# Editing an antibody Fv against a YlxR domain-containing protein

The surface this Fv covers on its target, a YlxR domain-containing protein from Clostridia, combines a lysine-rich helical face with short strands and a loop. Charged side chains are interspersed there with hydrophobic ones. All structures and binding outcomes here come from computational prediction, and none has been measured.

Target sequence: MSQKKSSDNFKKPMRRCIGCMESKPKDELVRIAYYEGDLTVDASGRAKGRGVYLCRNAECMELAQKKNALQRNFKTNFDKETINRIFEELRHVE

Starting Fv: VH: QVQLQESGPGLVKPSETLSLTCTVSGYPIDDDDQYGWIRQPPGKGLEWIGSIIHVEFTGYNPSLKTRVTISVDTSKNQFSLKLSSVTAADTAVYYCARRGEIVDPYGEPSGNAFDIWGQGTMVTVSS VL: QSALTQPPSASGSPGQSVTISCTGTSSDIGRSYVVSWYQQHPGKAPKLMIYEVSKRPSGVPDRFSGSKSGNTASLTVSGLQAEDEADYYCSSRASFLRRVFGGGTKLTVL

The predicted pose of the binder on its target:
Amino acid sequence: MSQKKSSDNFKKPMRRCIGCMESKPKDELVRIAYYEGDLTVDASGRAKGRGVYLCRNAECMELAQKKNALQRNFKTNFDKETINRIFEELRHVE
Amino acid sequence: QVQLQESGPGLVKPSETLSLTCTVSGYPIDDDDQYGWIRQPPGKGLEWIGSIIHVEFTGYNPSLKTRVTISVDTSKNQFSLKLSSVTAADTAVYYCARRGEIVDPYGEPSGNAFDIWGQGTMVTVSS
Amino acid sequence: QSALTQPPSASGSPGQSVTISCTGTSSDIGRSYVVSWYQQHPGKAPKLMIYEVSKRPSGVPDRFSGSKSGNTASLTVSGLQAEDEADYYCSSRASFLRRVFGGGTKLTVL
């Protein structure tokens, strides 16, 4: 394996969870993207637009929903149906 | 600038409830910050009691969980600690603290930690 | 007992470097990105010195540095000065909203 060196220069990018506000490696978080009016749960990490990140646990999802974290971070007043859809999708992300 | 100040009785009788309030000034209590209570018995180390975020999400030290309640009063910009059924072992300096967003020297958000502390208040549990 | 283990004391002469260790488990130190260090002078509140393992808040001298290897986080104080004599505590995340502190290290400047 070419990756056995402990001195590999690849850095893990860090992001803040919008629920609990703790920093974690980006690959441990779920990205939610906002582009041209559309919110998407971005499982691949490749969706266009500005992204925010959330822990993959029920506590952070519930907290983010209750404190309106998506609306606050995107500075957009999403309707309740849209927010409920996004958090339902989040609960099914592996 | 944000400041935190503990208030409450300095003397509490055994078996009663210790009740403290932390007043936050200079900034409204933010849904993104965590607000916590940490205590330090005389001559001993720091012990985290509990934290609260967004008025209803709490985490408590398992050793104290059955006796502790932390709450927020946004209208007064305060958060509070209640510790029931106290004994002499609960004698300590009690600190309130904010775990909030840290800005690096270049003005950029970079992390989160207990960056603002109250001065502490001594609570003695004695007859 | 504390979940994080620190030596009870450390010492050094002015100008030397001293390293204080903080050992925990894989979950509270090894995989944690939120290790912090606090300095406490007698009679005063703790002051944040290091956050997120190795970052320094504004106003903390660059002679304070943090690192982590395996399940051990470390605070290094270089160019030791008399004012560095204090108690030092590490802290990390135990679980959602839960924090733990180390038992503390009394740093003496000889």
């Amino acid at each position: 394996m070419s990756q056995k060196k402990s001195s590999d220069n690849f850095k893990k990018p860090m992001r803040r969870c919008i629920g609990c506000m703790e920093s974690k490696p980006k690959d441990e978080l779920v990205r939610i993207a906002y582009y041209e009016g559309d919110l998407t749960v971005d499982a691949s990490g490749r969706a266009k637009g500005r992204g925010v990140y959330l822990c993959r646990n029920a506590e952070c999802m519930e907290l983010a929903q209750k404190k309106n974290a998506l609306q606050r971070n995107f500075k957009t007043n999403f309707d309740k149906e849209t927010i409920n859809r996004i958090f339902e999708e989040l609960r099914h992300v592996e | 600038q944000v400041q935190l100040q503990e208030s409450g009785p300095g003397l509490v009788k055994p078996s009663e409830t210790l009740s403290l309030t932390c007043t936050v000034s200079g900034y409204p209590i933010d849904d993104d910050d965590q607000y916590g209570w940490i205590r330090q018995p005389p001559g001993k180390g720091l012990e985290w009691i509990g934290s609260i975020i967004h008025v209803e999400f709490t985490g408590y030290n398992p050793s104290l969980k059955t006796r502790v309640t932390i709450s927020v009063d946004t209208s007064k910009n305060q958060f509070s600690l209640k510790l029931s059924s106290v004994t002499a072992a609960d004698t300590a300096v009690y600190y309130c603290a904010r775990r909030g967003e840290i800005v690096d020297p270049y003005g950029e958000p970079s992390g989160n930690a207990f960056d603002i502390w109250g001065q502490g208040t001594m609570v003695t549990v004695s007859s | 007992q504390s979940a994080l283990t620190q030596p009870p004391s450390a010492s050094g002469s002015p100008g030397q470097s001293v390293t204080i260790s903080c050992t925990g488990t894989s979950s509270d130190i090894g995989r944690s990105y939120v290790v912090s260090w606090y300095q406490q002078h007698p009679g005063k509140a703790p002051k944040l010195m290091i956050y997120e393992v190795s970052k320094r808040p504004s106003g903390v001298p660059d002679r304070f540095s943090g690192s982590k290897s395996g399940n051990t986080a470390s605070l290094t104080v270089s160019g030791l000065q008399a004012e560095d004599e204090a108690d030092y505590y590490c802290s990390s995340r135990a679980s959602f909203l839960r924090r733990v502190f180390g038992g503390g290290t009394k740093l003496t400047v000889l």

HC and LC mark the Fv's heavy and light chains, each numbered sequentially. Every candidate is compared with the parent sequence, meaning the best design up to that point.

## HC D32N/I53L

With HC D32N/I53L, predicted affinity is much lower. In the parent sequence, HC D32 in CDR-H1 lies against target M21 and forms salt bridges with target K67 and R72, while HC I53 in CDR-H2 rests on target L63. The candidate cannot be placed reliably. Losing the aspartate's charge is a plausible cause, but the edits are not tested separately.

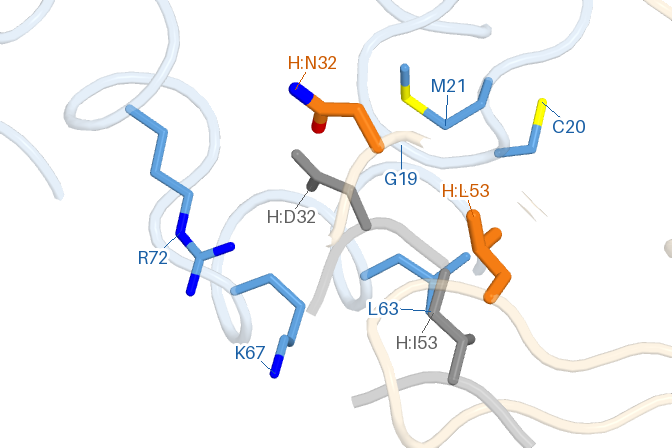
HC D32N/I53L near target M21, L63, K67 and R72, with old side chains in gray, new ones in orange and target residues in blue. Only one of the repeated predictions is pictured each time, with dashes for its possible hydrogen bonds; the text follows the consensus of the predictions, so the two can differ.

## HC H54F

HC H54F is expected to reduce affinity. Both rings lie against target L63, K66 and K67, but phenylalanine cannot make the histidine's hydrogen bond to the K66 backbone. The salt bridge from HC D30 to target R72 also goes, as does HC D31's contact with target K67, so the cost may come partly from disturbing CDR-H1.

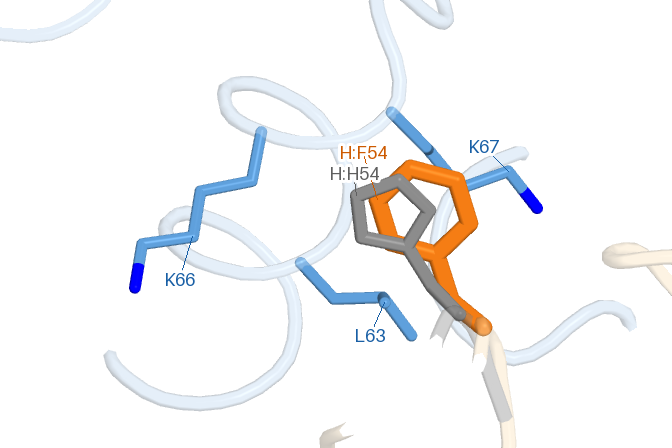
HC H54F beside target L63, K66 and K67.

## HC D31W and LC E52N

Computed binding is about unchanged by HC D31W with LC E52N. HC D31 sits against target K67, whereas tryptophan only grazes target R72. In CDR-L2, asparagine gives up LC E52's hydrogen bond to target S23 and just brushes target M14. New contacts from HC I53 to target C20, and from HC N112 to target E22 and S23, may offset the losses. Neither edit is kept.

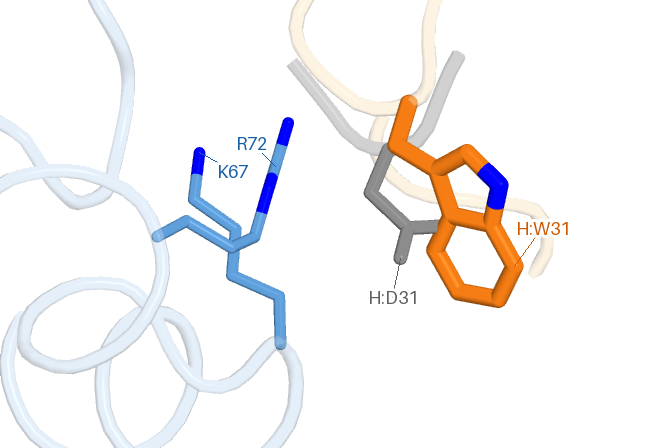
HC D31W beside target K67 and R72.

## HC F57K and LC Y33V

Pairing HC F57K with LC Y33V sends computed binding sharply down. HC F57 normally covers target E62, L63 and K66 on the helical face, and LC Y33 in CDR-L1 covers target M14 and P25 on the strands. No dependable complex is predicted without them. Both edits remove a broad aromatic surface, and either could be responsible.

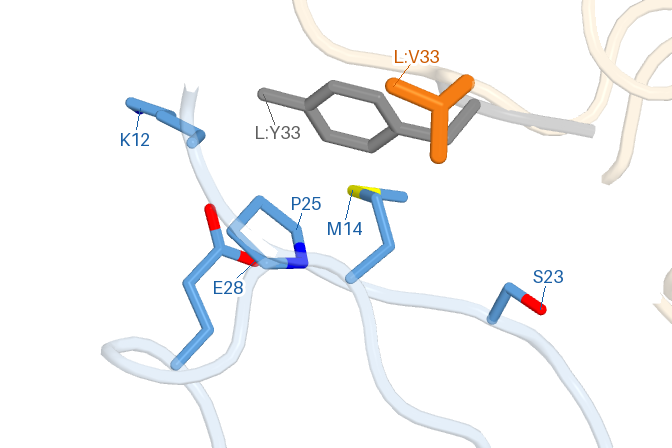
LC Y33V laid onto the parent sequence's pose, with target M14, S23, P25 and E28.

## LC V34S

LC V34S is expected to enhance affinity. The CDR-L1 valine makes only glancing contact with target E22 and S23, while serine hydrogen-bonds to E22. A small hydroxyl probably suits the carboxylate better than a hydrocarbon does, even though LC R93 loses its salt bridge to the same residue. This candidate becomes the parent sequence.

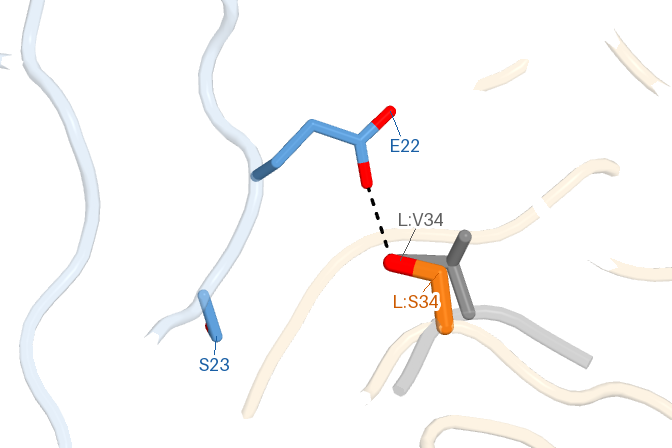
LC V34S beside target E22 and S23.

## HC I53L/E101M

Predicted affinity is lower for HC I53L/E101M. Leucine contacts target C20 and M21, where isoleucine met target L63. In CDR-H3, methionine lies against target R16 but cannot reproduce the glutamate's salt bridge. The Fv settles differently, losing the HC D30 bridge to target R72 and HC H54's hold on target K66. New contacts around target M21 and E22 apparently do not compensate.

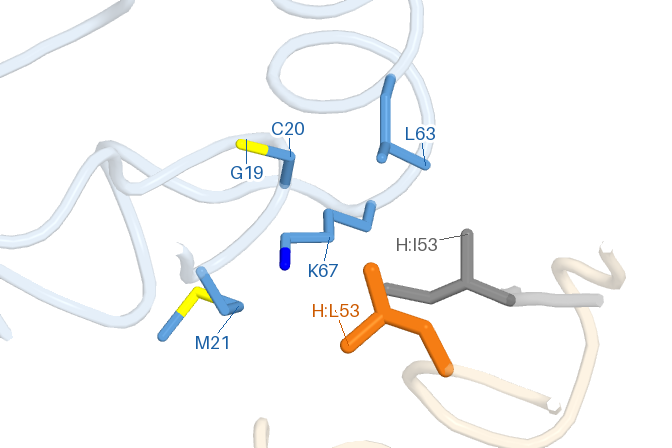
HC I53L with target C20, M21, L63 and K67.

## HC E101I and LC F96Y

HC E101I together with LC F96Y is expected to reduce affinity greatly. Isoleucine replaces the salt bridge to target R16 with simple contact. LC F96 in CDR-L3 touches target C20, E59, C60 and L63, but tyrosine keeps only E59 and C60. The Fv moves, and HC D30 again loses target R72. The added hydroxyl may fit poorly in this largely hydrophobic spot, though its effect is not isolated.

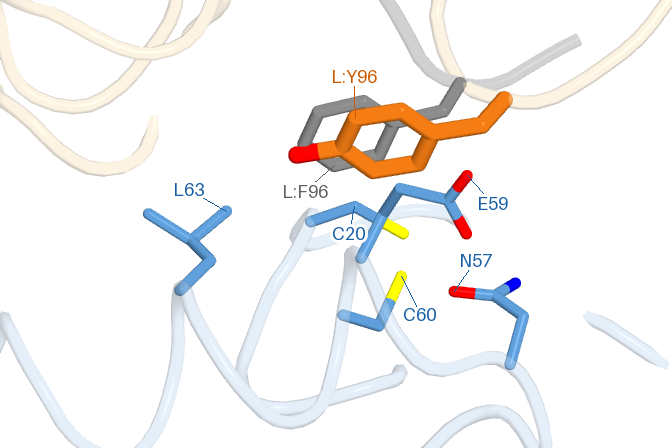
LC F96Y among target C20, E59, C60 and L63.

## HC F57W

Computed binding goes down with HC F57W. Tryptophan meets the same target residues as phenylalanine: E62, L63 and K66. The contacts therefore do not explain the loss, although the larger ring may sit less comfortably against the helix.

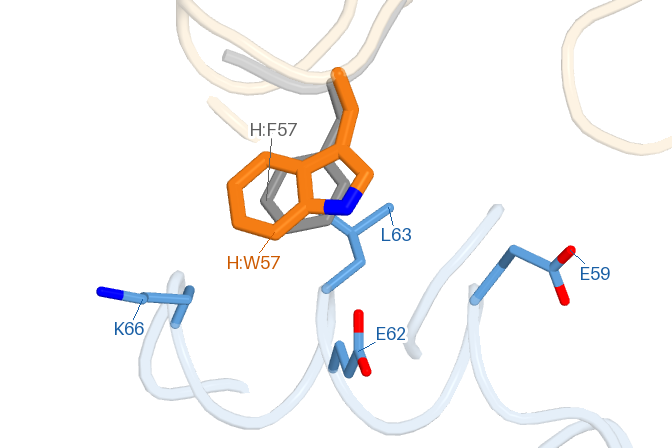
HC F57W beside target E62, L63 and K66.

## LC E52H/F96R

LC E52H/F96R gives a far lower predicted affinity. Histidine trades the hydrogen bond to target S23 for contact with target M14. Arginine retains target E59 but abandons C20, C60 and L63. As the Fv repositions, HC D30 loses its salt bridge to target R72 and HC D32 its bridge to target K67. A charged side chain seems a poor substitute for the ring, despite the nearby glutamate, but the histidine may contribute too.

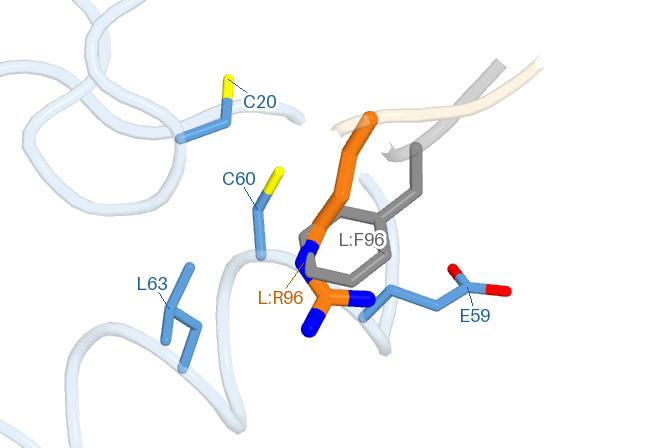
LC F96R among target C20, E59, C60 and L63.

## HC R99S

On its own, HC R99S takes computed binding down steeply. This CDR-H3 arginine forms a salt bridge with target E22 in the parent sequence, and serine makes no lasting contact. The binding geometry changes, also breaking the bridges from LC R99 to target E22 and from HC D30 to target R72. LC R93 regains its bridge to E22, yet the long, positive HC side chain appears necessary to hold the arrangement.

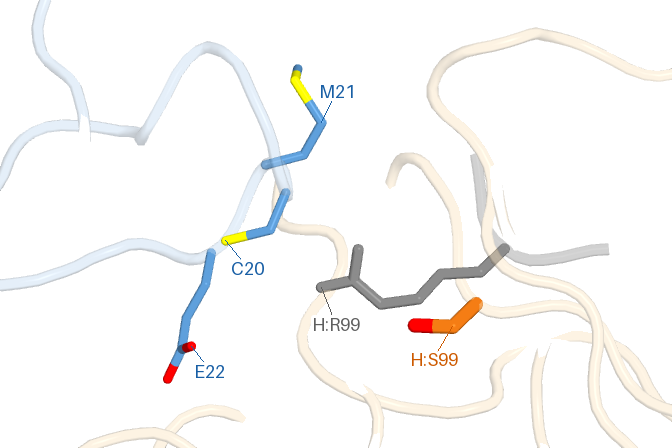
HC R99S near target C20, M21 and E22.

## HC E56D and LC E52D

Shortening two glutamates, through HC E56D and LC E52D, is expected to reduce affinity. HC D56 preserves the salt bridge to target K66, but LC D52 no longer reaches target S23. Hydrogen bonds from LC S34 to target E22 and from HC H54 to the target K66 backbone also vanish. These combined losses may outweigh new contacts from HC P109 to target R16 and S23.

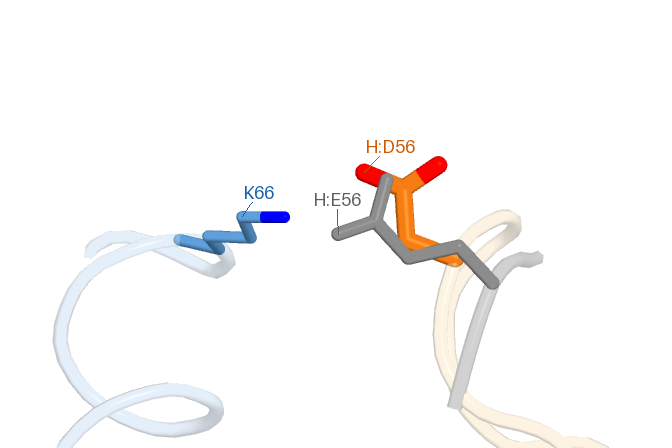
HC E56D beside target K66.

## LC F96L/R99S

For LC F96L/R99S, predicted affinity is far lower. These CDR-L3 edits remove both the ring that covers target C20, E59, C60 and L63 and an arginine paired with target E22. The prediction yields no trustworthy arrangement, so it cannot show whether leucine alone would be an adequate hydrophobic replacement.

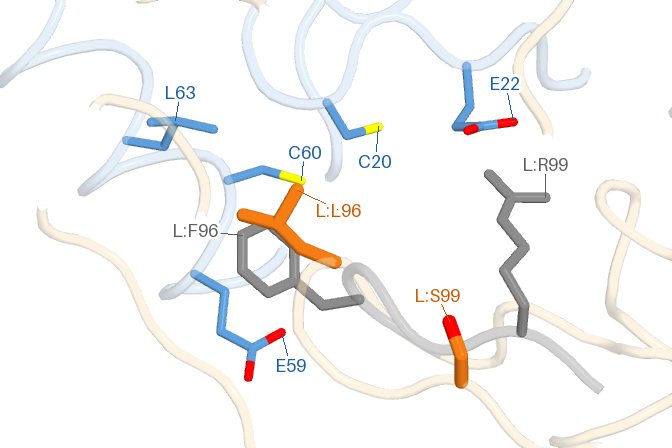
LC F96L/R99S with target C20, E22, E59, C60 and L63.

## HC P28S/D31P

Computed binding goes up with HC P28S/D31P. Neither proline nor serine at HC 28 makes persistent contact with the target. At HC 31, an aspartate that now only skims target K67 and R72 gives way to a proline resting against both. Its ring may fit their aliphatic stems and steady CDR-H1, although the gain belongs to the pair of edits. Both enter the parent sequence.

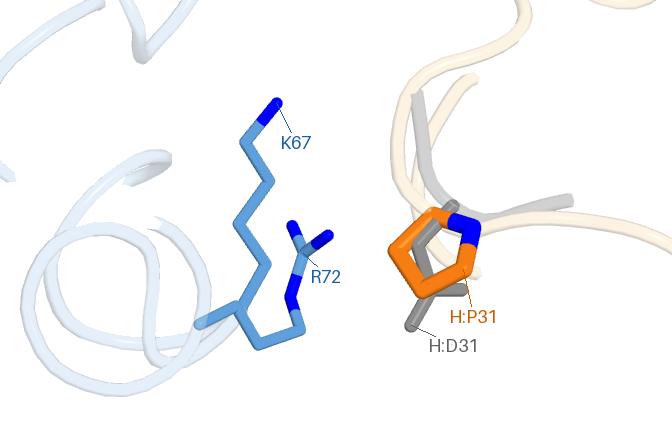
HC D31P beside target K67 and R72.

## HC H54E/E101K

Predicted affinity is higher with HC H54E/E101K. Glutamate gives up the histidine's contacts with target K66 and K67, including the backbone hydrogen bond, and HC V55 now lies against those lysines. HC K101 replaces the salt bridge to target R16 with a nearby positive charge. HC E56 loses its bridge to target K66 but also escapes the like charge of target E62.

The valine's contacts and that relief may help, but the contacts do not fully explain the gain. Both edits are carried forward.

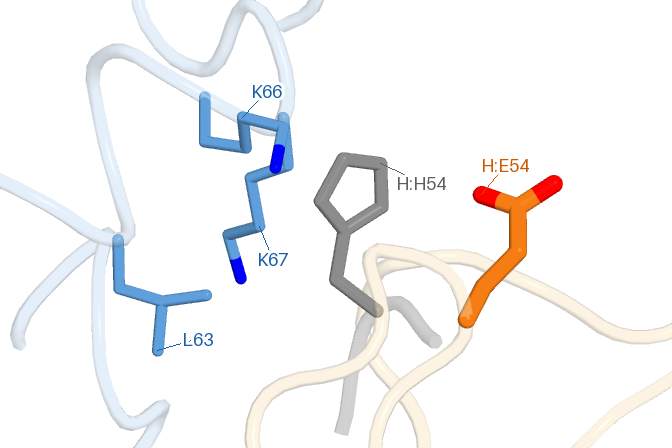
HC H54E near target L63, K66 and K67.

## LC Y33S

LC Y33S is expected to reduce affinity severely. The tyrosine now spans target M14, K24 and P25 and hydrogen-bonds to target E28, whereas serine retains only P25. The Fv reorients, and distant salt bridges from HC D30 to target R72 and HC D32 to target K67 break. A hydroxyl without the ring's reach and area seems unable to anchor this side.

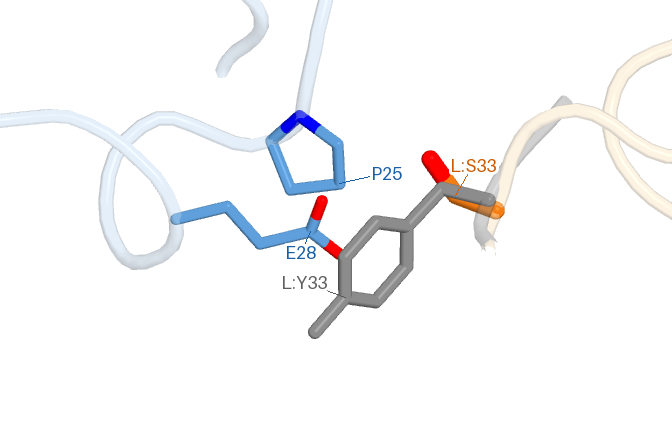
LC Y33S with target P25 and E28, the parent Fv laid onto the new pose.

## HC S110D

HC S110D leaves predicted affinity essentially level. Serine and aspartate at this CDR-H3 position both make only marginal contact with target R16, and the added negative charge forms no salt bridge. The parent sequence keeps its serine.

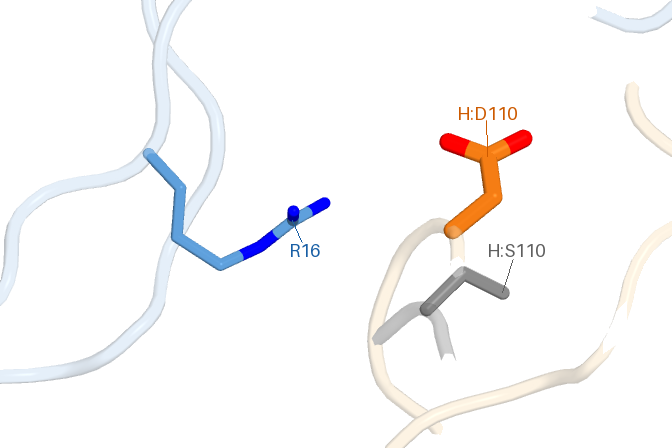
HC S110D near target R16.

## HC K101R and LC R93K

With HC K101R and LC R93K, computed binding stays about the same. HC R101 adds contact with target R16 while keeping a positive charge beside it. LC K93 leaves the arginine's place against target E22 and sits near target K24, another like charge. The effects may be minor or may cancel, and neither edit is adopted.

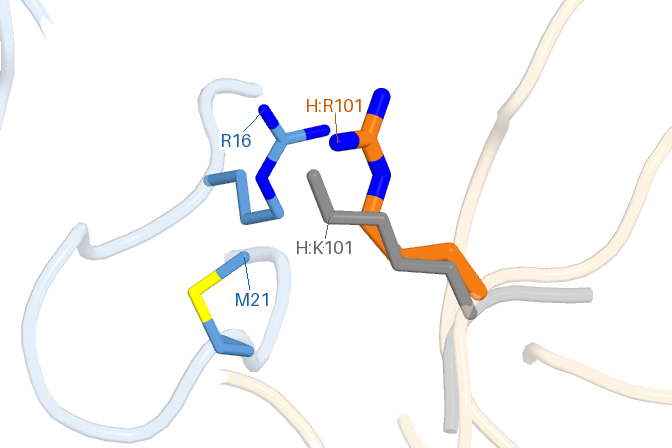
HC K101R near target R16 and M21.

## The resulting design

The best design combines HC P28S/D31P/H54E/E101K with LC V34S. Its predicted affinity is much higher than that of the starting Fv, and its interface is modelled with confidence.

Final Fv: VH: QVQLQESGPGLVKPSETLSLTCTVSGYSIDPDDQYGWIRQPPGKGLEWIGSIIEVEFTGYNPSLKTRVTISVDTSKNQFSLKLSSVTAADTAVYYCARRGKIVDPYGEPSGNAFDIWGQGTMVTVSS VL: QSALTQPPSASGSPGQSVTISCTGTSSDIGRSYSVSWYQQHPGKAPKLMIYEVSKRPSGVPDRFSGSKSGNTASLTVSGLQAEDEADYYCSSRASFLRRVFGGGTKLTVL

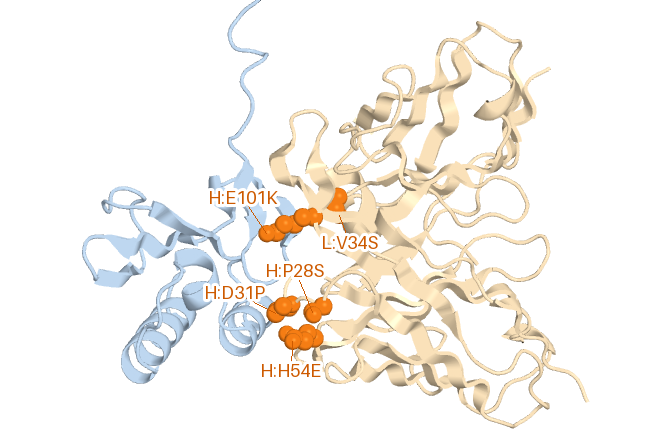
The whole final complex, with the target in pale blue, the Fv in pale orange and side chains that differ from the start as orange spheres.

## What this target wants from a binder

The predictions favor aromatic cover at separate patches: LC Y33 over target M14, K24 and P25, HC F57 over target E62, L63 and K66, and LC F96 over target E59, C60 and L63. Single edits argue against shrinking LC Y33 or enlarging HC F57. Every replacement of LC F96 lowers computed binding, though always alongside another edit.

Target E22 is best met by arginines at HC 99 and LC 99, with the clearest evidence for the HC one. Serine is favored over valine at LC 34, although its hydrogen bond is not among the final design's contacts. Target K67 and R72 suit acidic HC D30 and D32, with HC P31 between them and HC I53 and V55 supplying hydrophobic contact nearby. Loss of the bridge from HC D30 to target R72 repeatedly accompanies lower predicted affinity.

Charge matching is not required everywhere. A positive residue at HC 101 is tolerated beside target R16, and an acid at HC 110 adds nothing. The predictions chiefly warn against phenylalanine at HC 54, stripping the aromatic or arginine anchors, and edits that pull CDR-H1 off the target's basic patch.